# A minibinder against an actinomycete regulatory protein

The target is a regulatory protein from Actinomycetes, or possibly one domain of it. Its binding site is mostly helical, with a loop along one side, and mixes nonpolar patches with charged side chains.

Target sequence: MGPDERERLFDRARECSTTPASWPEADRLWTDVVAAYRDAVRGPGRVDPHDRRQLARALWRHGMLLAARGRAAEGLTPGREAVALFEELNDAARAATGPQRDEALAELITAVLDLAETAYAAGQPTLRMELLDRAVQVGLHTAGPPPNAGPRTREAMGTAYHNQATALLERARTGRSSEADARAAALAASRACELRQRLLDPSRPLSLWEMANTYGIYAQCLVAIGDVDRARMVLDLGNRFAAVLGPAGEQPAAKLRAAAEMLARRQASSRGGRRRFSPPW

Starting binder, 69 residues in four helices: MALSLKEIKKKLREIFPDSASDDEIEKLAKILQELAANGSGPEPIRALARESDDDPDFAILRFIFRSRV

The predicted pose of the binder on its target:
């Protein structure tokens, strides 16, 4: 299979991935795309870095598709392989231009984050948390504090902190370390908000959705730790973003409504006095 | 109930008080108004990704995961 035919097959698999009705065909296509790029990287001669990158991207997308189809345990194998390849590509990018280094690091971080969500869907919440920490640490180790990172990496780090906050808040609701996890979740959500606020871009409508979504989680974290005044401010901000998004903003809006419900429960319970940590669940 | 273009532009100016031109606000408001007219479901997320120069298939799969968290 020639290079142009491999790229057309990749593009077909990508297109079929955007429509759930086409996901069974996308699954078959990703299998064929992976096979084609494996042959290209194993062939005689020097391996084209592009073909190795496309192999990693195909494995990454296939793992996510399997998880979306309810086959998350099967998605772990291609997801892990994609991460291993992106680690190699990130190491190789040390000698590349600033934008190329930024893209390689951002893809690695994002692949680790998506593997974490595949692990969660596969019933492995401990592995999820480990991978979320790994994504944050890879970014900090390679690029340093987020203001020093390139724009693609800052976007990926915003997602890392957002997903970490979400996972920590869920663990706070279900575990014995409820206060510590809720406070750690609030800190991660605050970091995600700082990054996503600075990434707001009128030419990138998705940045509004991401901001609203993070305000939703942050508001819930703030209510959980009893920072009621800041929770009200964050709810007001988040609702402005969700309102302008209309139906596209329903998922963030649901998180914001959940935070408002948590706040109402906390207020109702406060009339008889309140402990220092008094979560609304 | 869908917001009018005027209402969307007003809310966007509150979000971008100094950092977006009138032309950028107008363009974004029209995108958001059009998305609101098209209804709910995965297509609005796909359209947000497309208008943001993100890979639409990649962004949709990522948003499915993010909606769970």
């Amino acid at each position: 299979m020639g290079p142009d035919e491999r790229e057309r097959l990749f593009d077909r698999a990508r297109e079929c991935s955007t429509t759930p009705a086409s996901w069974p065909e996308a699954d078959r296509l990703w299998t064929d795309v992976v096979a084609a790029y494996r042959d290209a990287v194993r062939g005689p001669g020097r391996v084209d870095p592009h073909d190795r990158r496309q192999l990693a991207r195909a494995l990454w997308r296939h793992g996510m598709l399997l998880a979306a189809r309810g086959r998350a345990a099967e998605g772990l194998t291609p997801g892990r392989e994609a991460v291993a390849l992106f680690e190699e590509l990130n190491d190789a990018a040390r000698a590349a231009t600033g934008p190329q280094r930024d893209e390689a690091l951002a893809e690695l971080i994002t692949a680790v984050l998506d593997l974490a969500e595949t692990a969660y869907a596969a019933g492995q919440p401990t592995l999820r948390m480990e991978l979320l920490d790994r994504a944050v640490q890879v970014g900090l180790h390679t690029a340093g504090p987020p203001p020093n990172a390139g724009p693609r990496t800052r976007e990926a780090m915003g997602t890392a902190y957002h997903n970490q906050a979400t996972a920590l808040l869920e663990r706070a609701r279900t575990g014995r370390s409820s206060e510590a996890d809720a406070r750690a979740a609030a800190l991660a959500a605050s970091r995600a908000c700082e990054l996503r606020q600075r990434l707001l871009d009128p030419s990138r409508p998705l940045s509004l959705w991401e901001m609203a979504n993070t305000y939703g989680i942050y508001a819930q974290c703030l209510v959980a730790i009893g920072d009621v005044d800041r929770a009200r401010m964050v709810l007001d901000l988040g609702n402005r973003f969700a309102a302008v998004l209309g139906p596209a903003g329903e998922q963030p809006a649901a998180k914001l409504r959940a935070a408002a419900e948590m706040l109402a429960r906390r207020q109702a319970s406060s009339r008889g006095g309140r402990r220092r940590f008094s979560p609304p669940w | 109930m869908a917001l009018s273009l005027k209402e969307i532009k007003k809310k966007l100016r509150e979000i971008f008080p100094d950092s977006a031109s009138d032309d950028e606000i107008e363009k974004l408001a029209k995108i958001l108004q059009e998305l609101a007219a098209n209804g709910s479901g995965p297509e609005p997320i796909r359209a947000l990704a497309r208008e943001s120069d993100d890979d639409p298939d990649f962004a949709i799969l990522r948003f499915i995961f993010r909606s769970r968290v």

All structures and binding effects here come from computation; none is a laboratory measurement. Each mutant carries two swaps in the binder and is compared with the template, the best design so far.

## The early helices and the Pro202 loop

If the binder takes on p.Leu3Phe and p.Phe16Trp, its engagement with the target is predicted to be badly impaired. No reliable complex emerges. Leu3 only grazes target Ala243 and Val244, but Phe16 nestles against target Leu200, Asp201, Pro202 and Leu208, where a larger indole may not fit.

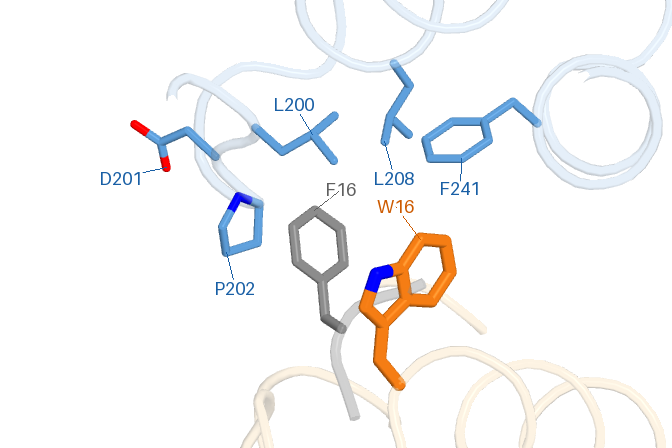
The p.Phe16Trp swap overlaid on the template's pose near target Leu200, Asp201, Pro202 and Leu208, with the old side chain gray, the new one orange and target residues blue. These views use one predicted model apiece and draw its polar contacts as dashes; the text goes by what most predictions agree on, which may be fewer bonds.

Against the target, the p.Ile15Val, p.Leu28Arg form is predicted to perform far worse than the template. Ile15 normally meets target Phe241, and Leu28 covers target Pro202, Pro205 and Leu208. The mutant's placement is uncertain, but shortening one greasy contact and putting charge into another could both be costly.

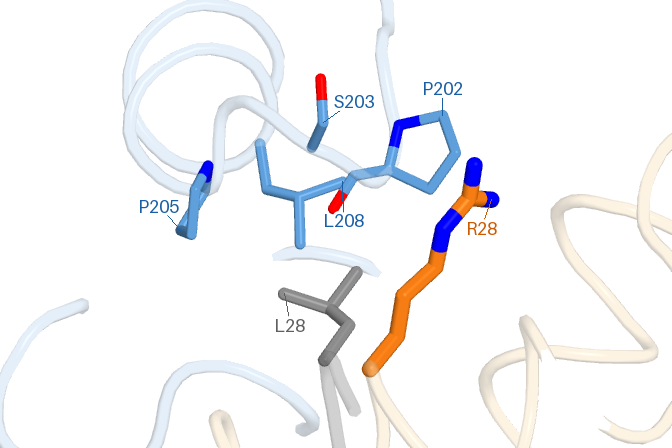
The p.Leu28Arg swap overlaid on the template's pose, beside target Pro202, Pro205 and Leu208.

## Helices 3 and 4 around Leu206 and Met64

With p.Ser52Leu and p.Phe58Ile in place, modelled binding is much weaker, with no dependable pose. Ser52 lies against target Arg204 and hydrogen-bonds to the backbone of target Leu206, a bond a leucine side chain cannot make. Isoleucine also brings a branched shape to the spot where Phe58 meets target Trp60, Arg61 and Met64.

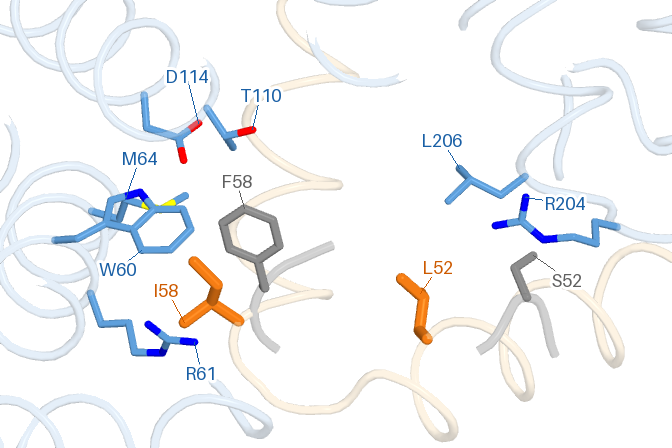
The p.Ser52Leu and p.Phe58Ile swaps with target Arg204, Leu206, Trp60, Arg61 and Met64.

Given p.Phe58Leu and p.Phe65Leu, affinity will probably fall sharply. Both rings touch target Met64 in the template, and Phe65 also reaches target Ala67, Asp114 and Glu117. The mutant cannot be placed convincingly, so we cannot tell whether one leucine or the combination is responsible.

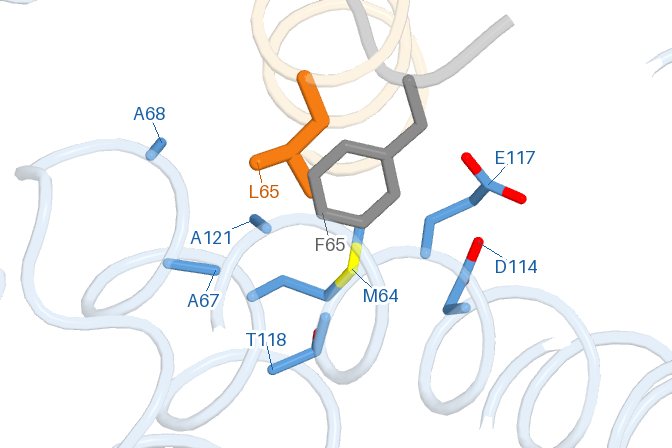
The p.Phe65Leu swap among target Met64, Ala67, Asp114 and Glu117.

## Helices 1 and 2 between Val244 and Pro205

Predicted binding after p.Leu12Ala and p.Ala20Leu is greatly reduced, and the docking becomes unreliable. Leu12 rests on target Val244, and Ala20 on target Pro202. Plausibly the first swap leaves a gap while the second crowds a close approach.

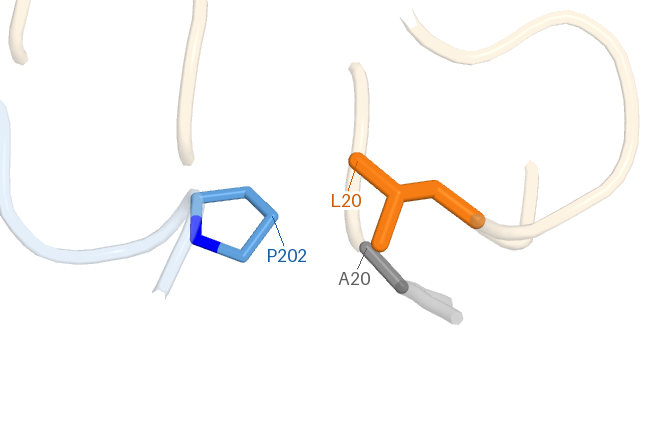
The p.Ala20Leu swap next to target Pro202.

Set p.Leu32Phe and p.Arg68Met against the template, and the computed advantage goes to the template by a wide margin. Leu32 also leans on target Val244, where a rigid ring might be awkward, while the binder's Arg68 just brushes target Ala121. Without a trustworthy pose, the cause stays open.

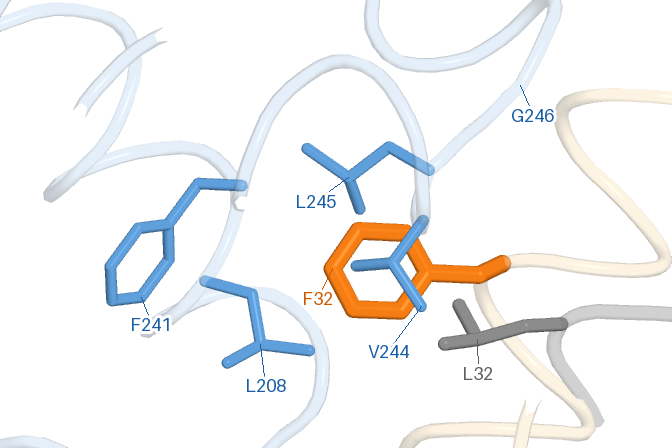
The p.Leu32Phe swap overlaid on the template's pose, near target Leu208, Phe241, Val244 and Leu245.

If the binder acquires p.Leu28Gln and p.Arg46His, engagement will likely suffer heavily. Gln28 keeps target Pro202 and Pro205 but loses Leu208, and His46 gives up the arginine's faint contact with target Glu15, Thr18 and Thr19. The binder's Glu51 also leaves target Pro205, while its Ala36 finds target Pro247. Taken with the arginine mutant, this suggests position 28 prefers a nonpolar side chain.

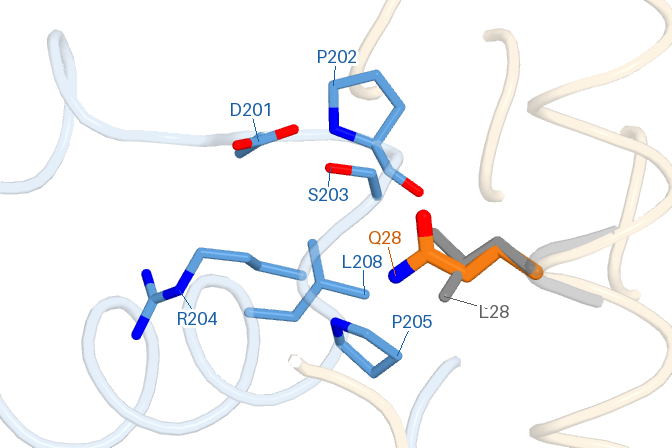
The p.Leu28Gln swap with target Pro202, Pro205 and Leu208.

## Helices 3 and 4 and the flanking contacts

The p.Phe58Trp, p.Leu61Ser form is expected to perform far worse than the template. It finds no settled position. Tryptophan may be too bulky against target Trp60, Arg61 and Met64, and serine offers little to replace the contact between the binder's Leu61 and that methionine.

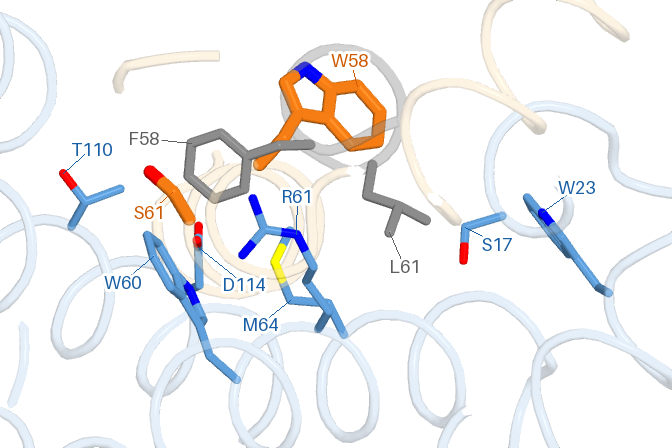
The p.Phe58Trp and p.Leu61Ser swaps overlaid on the template's pose, beside target Trp23, Trp60, Arg61 and Met64.

With p.Phe16Asp and p.Ala49Ile, predicted binding is much weaker, again without a credible complex. Aspartate would replace a ring with a negative charge close to target Asp201 and the leucines around it. Ala49 only skims target Leu206, though isoleucine could still crowd it.

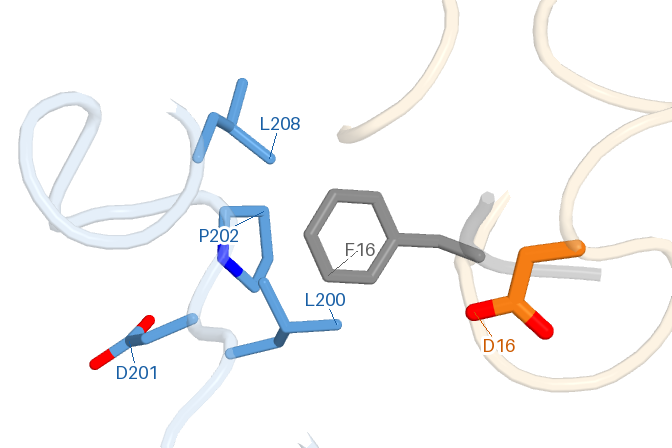
The p.Phe16Asp swap overlaid on the template's pose, with target Leu200, Asp201, Pro202 and Leu208.

In the event of p.Arg46Lys and p.Ala59Val, affinity will probably increase. Where arginine made only glancing contact, Lys46 sits against target Thr18 and hydrogen-bonds to its backbone. Val59 just reaches target Leu206, whereas alanine had no steady partner. The binder's Pro56 also gains target Thr18, and its Phe63 a backbone hydrogen bond to target Gln251.

Against that, the binder's Phe65 loses target Met64, its Val69 loses target Thr166, and its Asp54 nears the like-charged target Glu155. Firmer anchoring at Thr18 may outweigh these costs, though neither swap can be credited alone. This mutant becomes the template.

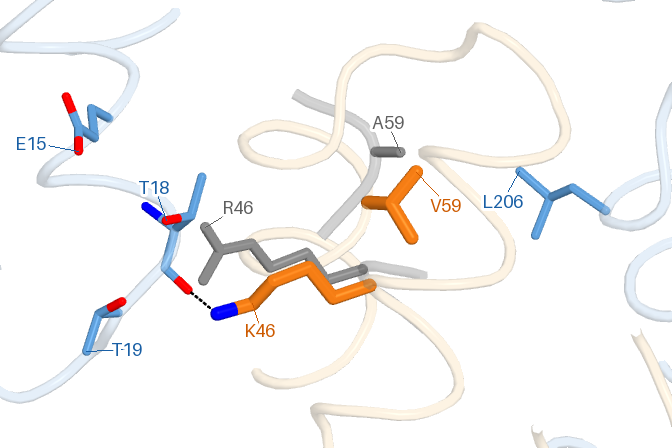
The p.Arg46Lys and p.Ala59Val swaps with target Glu15, Thr18, Thr19 and Leu206.

Binding after p.Lys11Gln and p.Phe63His is, by prediction, severely reduced, with no secure pose. Lys11 lies along target Val244, and Phe63 against target Gln251. Histidine could in principle keep the backbone hydrogen bond there, so its smaller, more polar ring is a likelier problem, as is the shortened side chain at 11.

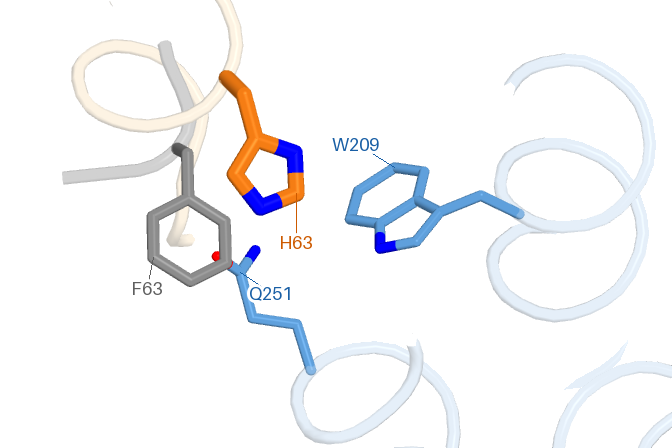
The p.Phe63His swap near target Trp209 and Gln251.

Comparing p.Lys46Glu and p.Glu51Ile with the template, the predicted advantage lies heavily with the template. The mutant's docking is unresolved. Glutamate cannot donate lysine's hydrogen bond to the target Thr18 backbone and may be repelled by target Glu15. Why isoleucine would do worse than Glu51 against target Pro205 is unclear, if it does.

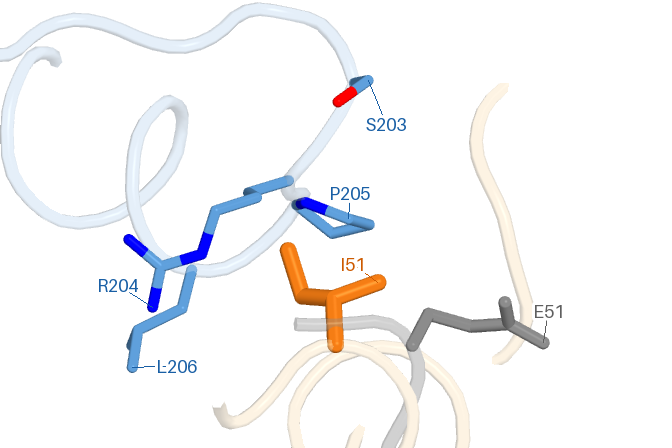
The p.Glu51Ile swap beside target Arg204, Pro205 and Leu206.

If the binder takes on p.Ser52Ala and p.Arg62Met, engagement will likely be greatly impaired. Ala52 loses the hydrogen bond to target Leu206 and only grazes target Ser203 to Pro205. Met62 gives up arginine's salt bridge to target Asp114 and merely brushes target Met64 and Glu210. The binder's Arg66 picks up Asp114, but its Asp54, Pro56 and Asp57 each shed a contact. Losing both polar anchors probably matters.

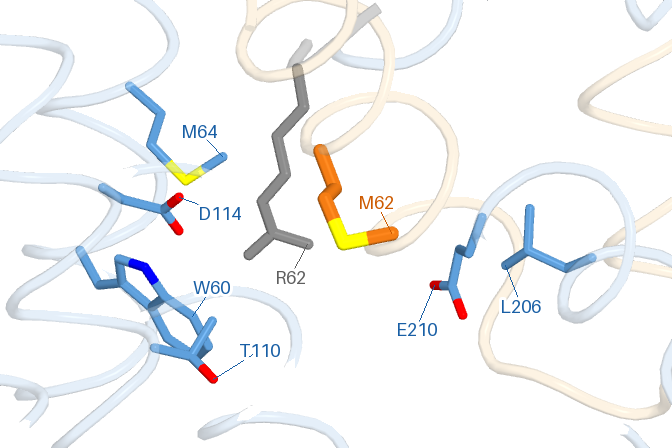
The p.Arg62Met swap with target Met64, Asp114 and Glu210.

Against the target, the p.Glu24Tyr, p.Pro44Tyr form is predicted to fare far worse than the template. Glu24 touches target Pro202, and Pro44 touches target Ala248. There is no believable pose to inspect, but tyrosines could crowd either spot, and removing proline may alter the start of helix 3.

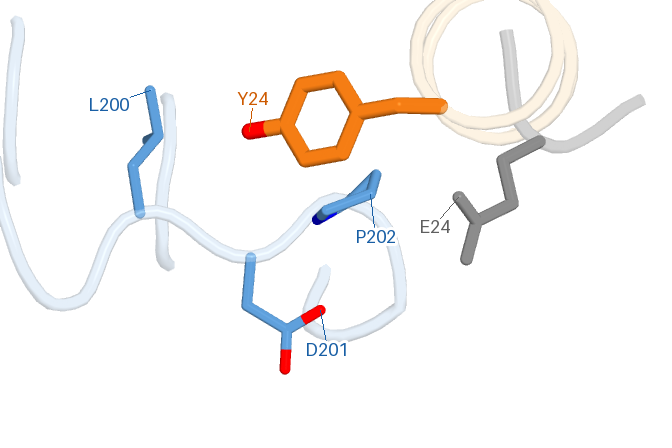
The p.Glu24Tyr swap near target Leu200, Asp201 and Pro202.

## Helix 4 between Trp60 and Glu117

With p.Phe58Leu and p.Phe65Gln in place, modelled binding is stronger than the template's. Leu58 keeps the ring's partners, target Trp60, Arg61 and Met64. Gln65 trades contacts with target Ala67, Glu117 and Ala121 for a hydrogen bond to the Glu117 backbone. The binder's Val59 settles onto target Leu206 and its Lys11 gains target Ala243, although its Arg62 leaves target Met64 and its Asp54 approaches target Glu210, another like charge.

Leu58 also appeared in the poorly performing double-leucine mutant, which suggests that a polar side chain at 65 suits this acidic edge. The templates differ, however, so the comparison is imperfect. Both swaps are carried forward.

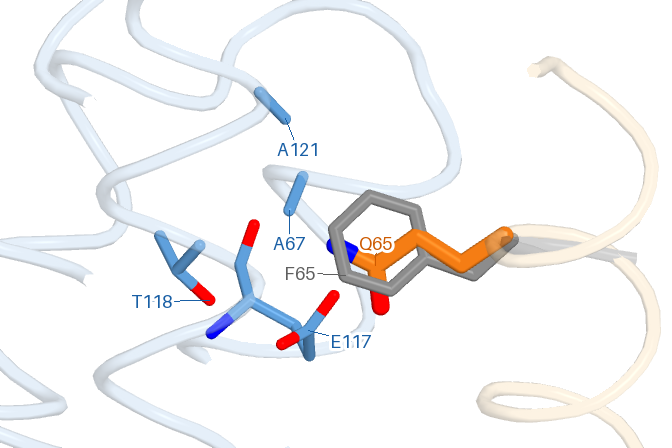
The p.Phe65Gln swap with target Ala67, Glu117, Thr118 and Ala121.

Given p.Leu58Tyr and p.Leu61Ile, affinity will probably decrease. Tyr58 keeps leucine's partners, adds target Thr110 and hydrogen-bonds to target Asp114. Ile61, however, holds only target Met64, losing target Trp23 and Leu65. The binder's Lys46 also loses a hydrogen bond to target Thr19, and its Arg50 a salt bridge to target Glu15. Gains elsewhere, including a hydrogen bond from binder Arg66 to target Asn163, apparently do not compensate.

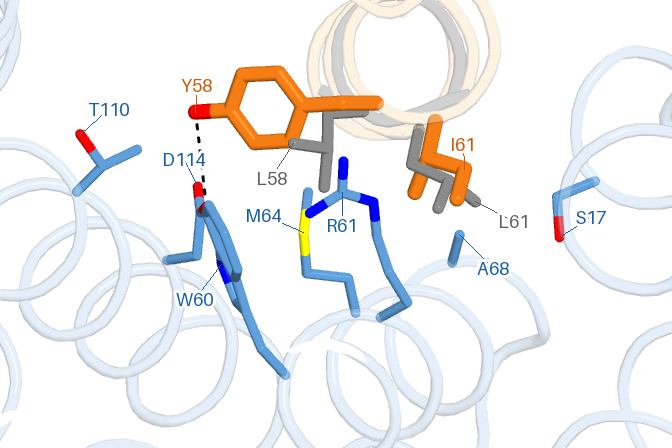
The p.Leu58Tyr and p.Leu61Ile swaps with target Trp60, Arg61, Met64, Thr110 and Asp114.

## What the target asks of a binder

The best design carries p.Arg46Lys, p.Phe58Leu, p.Ala59Val and p.Phe65Gln. It is predicted to bind far better than the starting design, with a confidently modelled interface.

Final sequence: MALSLKEIKKKLREIFPDSASDDEIEKLAKILQELAANGSGPEPIKALARESDDDPDLVILRFIQRSRV

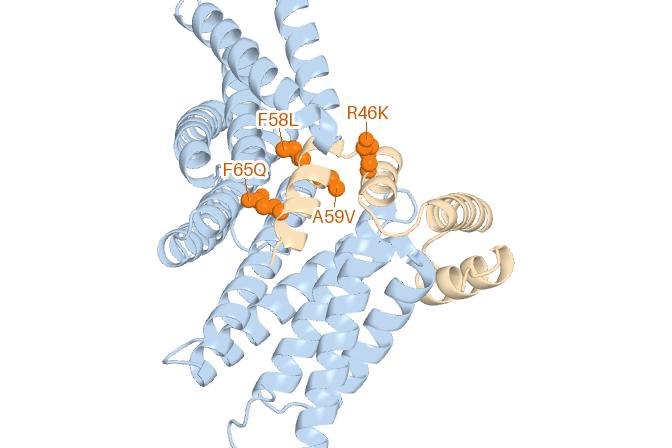
The final complex, with the target pale blue, the binder pale orange and side chains that differ from the start as orange spheres.

Since swaps always come in pairs, preferences at single positions are inferences. The predictions favor well-fitted nonpolar side chains on the binder: Phe16, Ala20 and Leu28 against the target's Pro202 loop, and Leu12, Ile15 and Leu32 against its Phe241 and Val244 patch. In helix 4, they favor Leu58 and Leu61 around target Met64, Val59 at target Leu206, and Phe63 by target Trp209 and Gln251.

Around these, the favored binder offers hydrogen bonds from Lys46 to the target's Thr18 and Thr19 region, from Ser52 to the Leu206 backbone, and from Gln65 to the Glu117 backbone. Its Arg50 and Arg62 pair with target Glu15 and Asp114, while its Asp54, Asp55 and Asp57 meet target arginines.

The predictions argue against charged or polar groups at 16 and 28, an acid at 46, removing the serine hydroxyl or the Arg62 charge, and adding bulk at close contacts such as 16, 20, 32 and 58.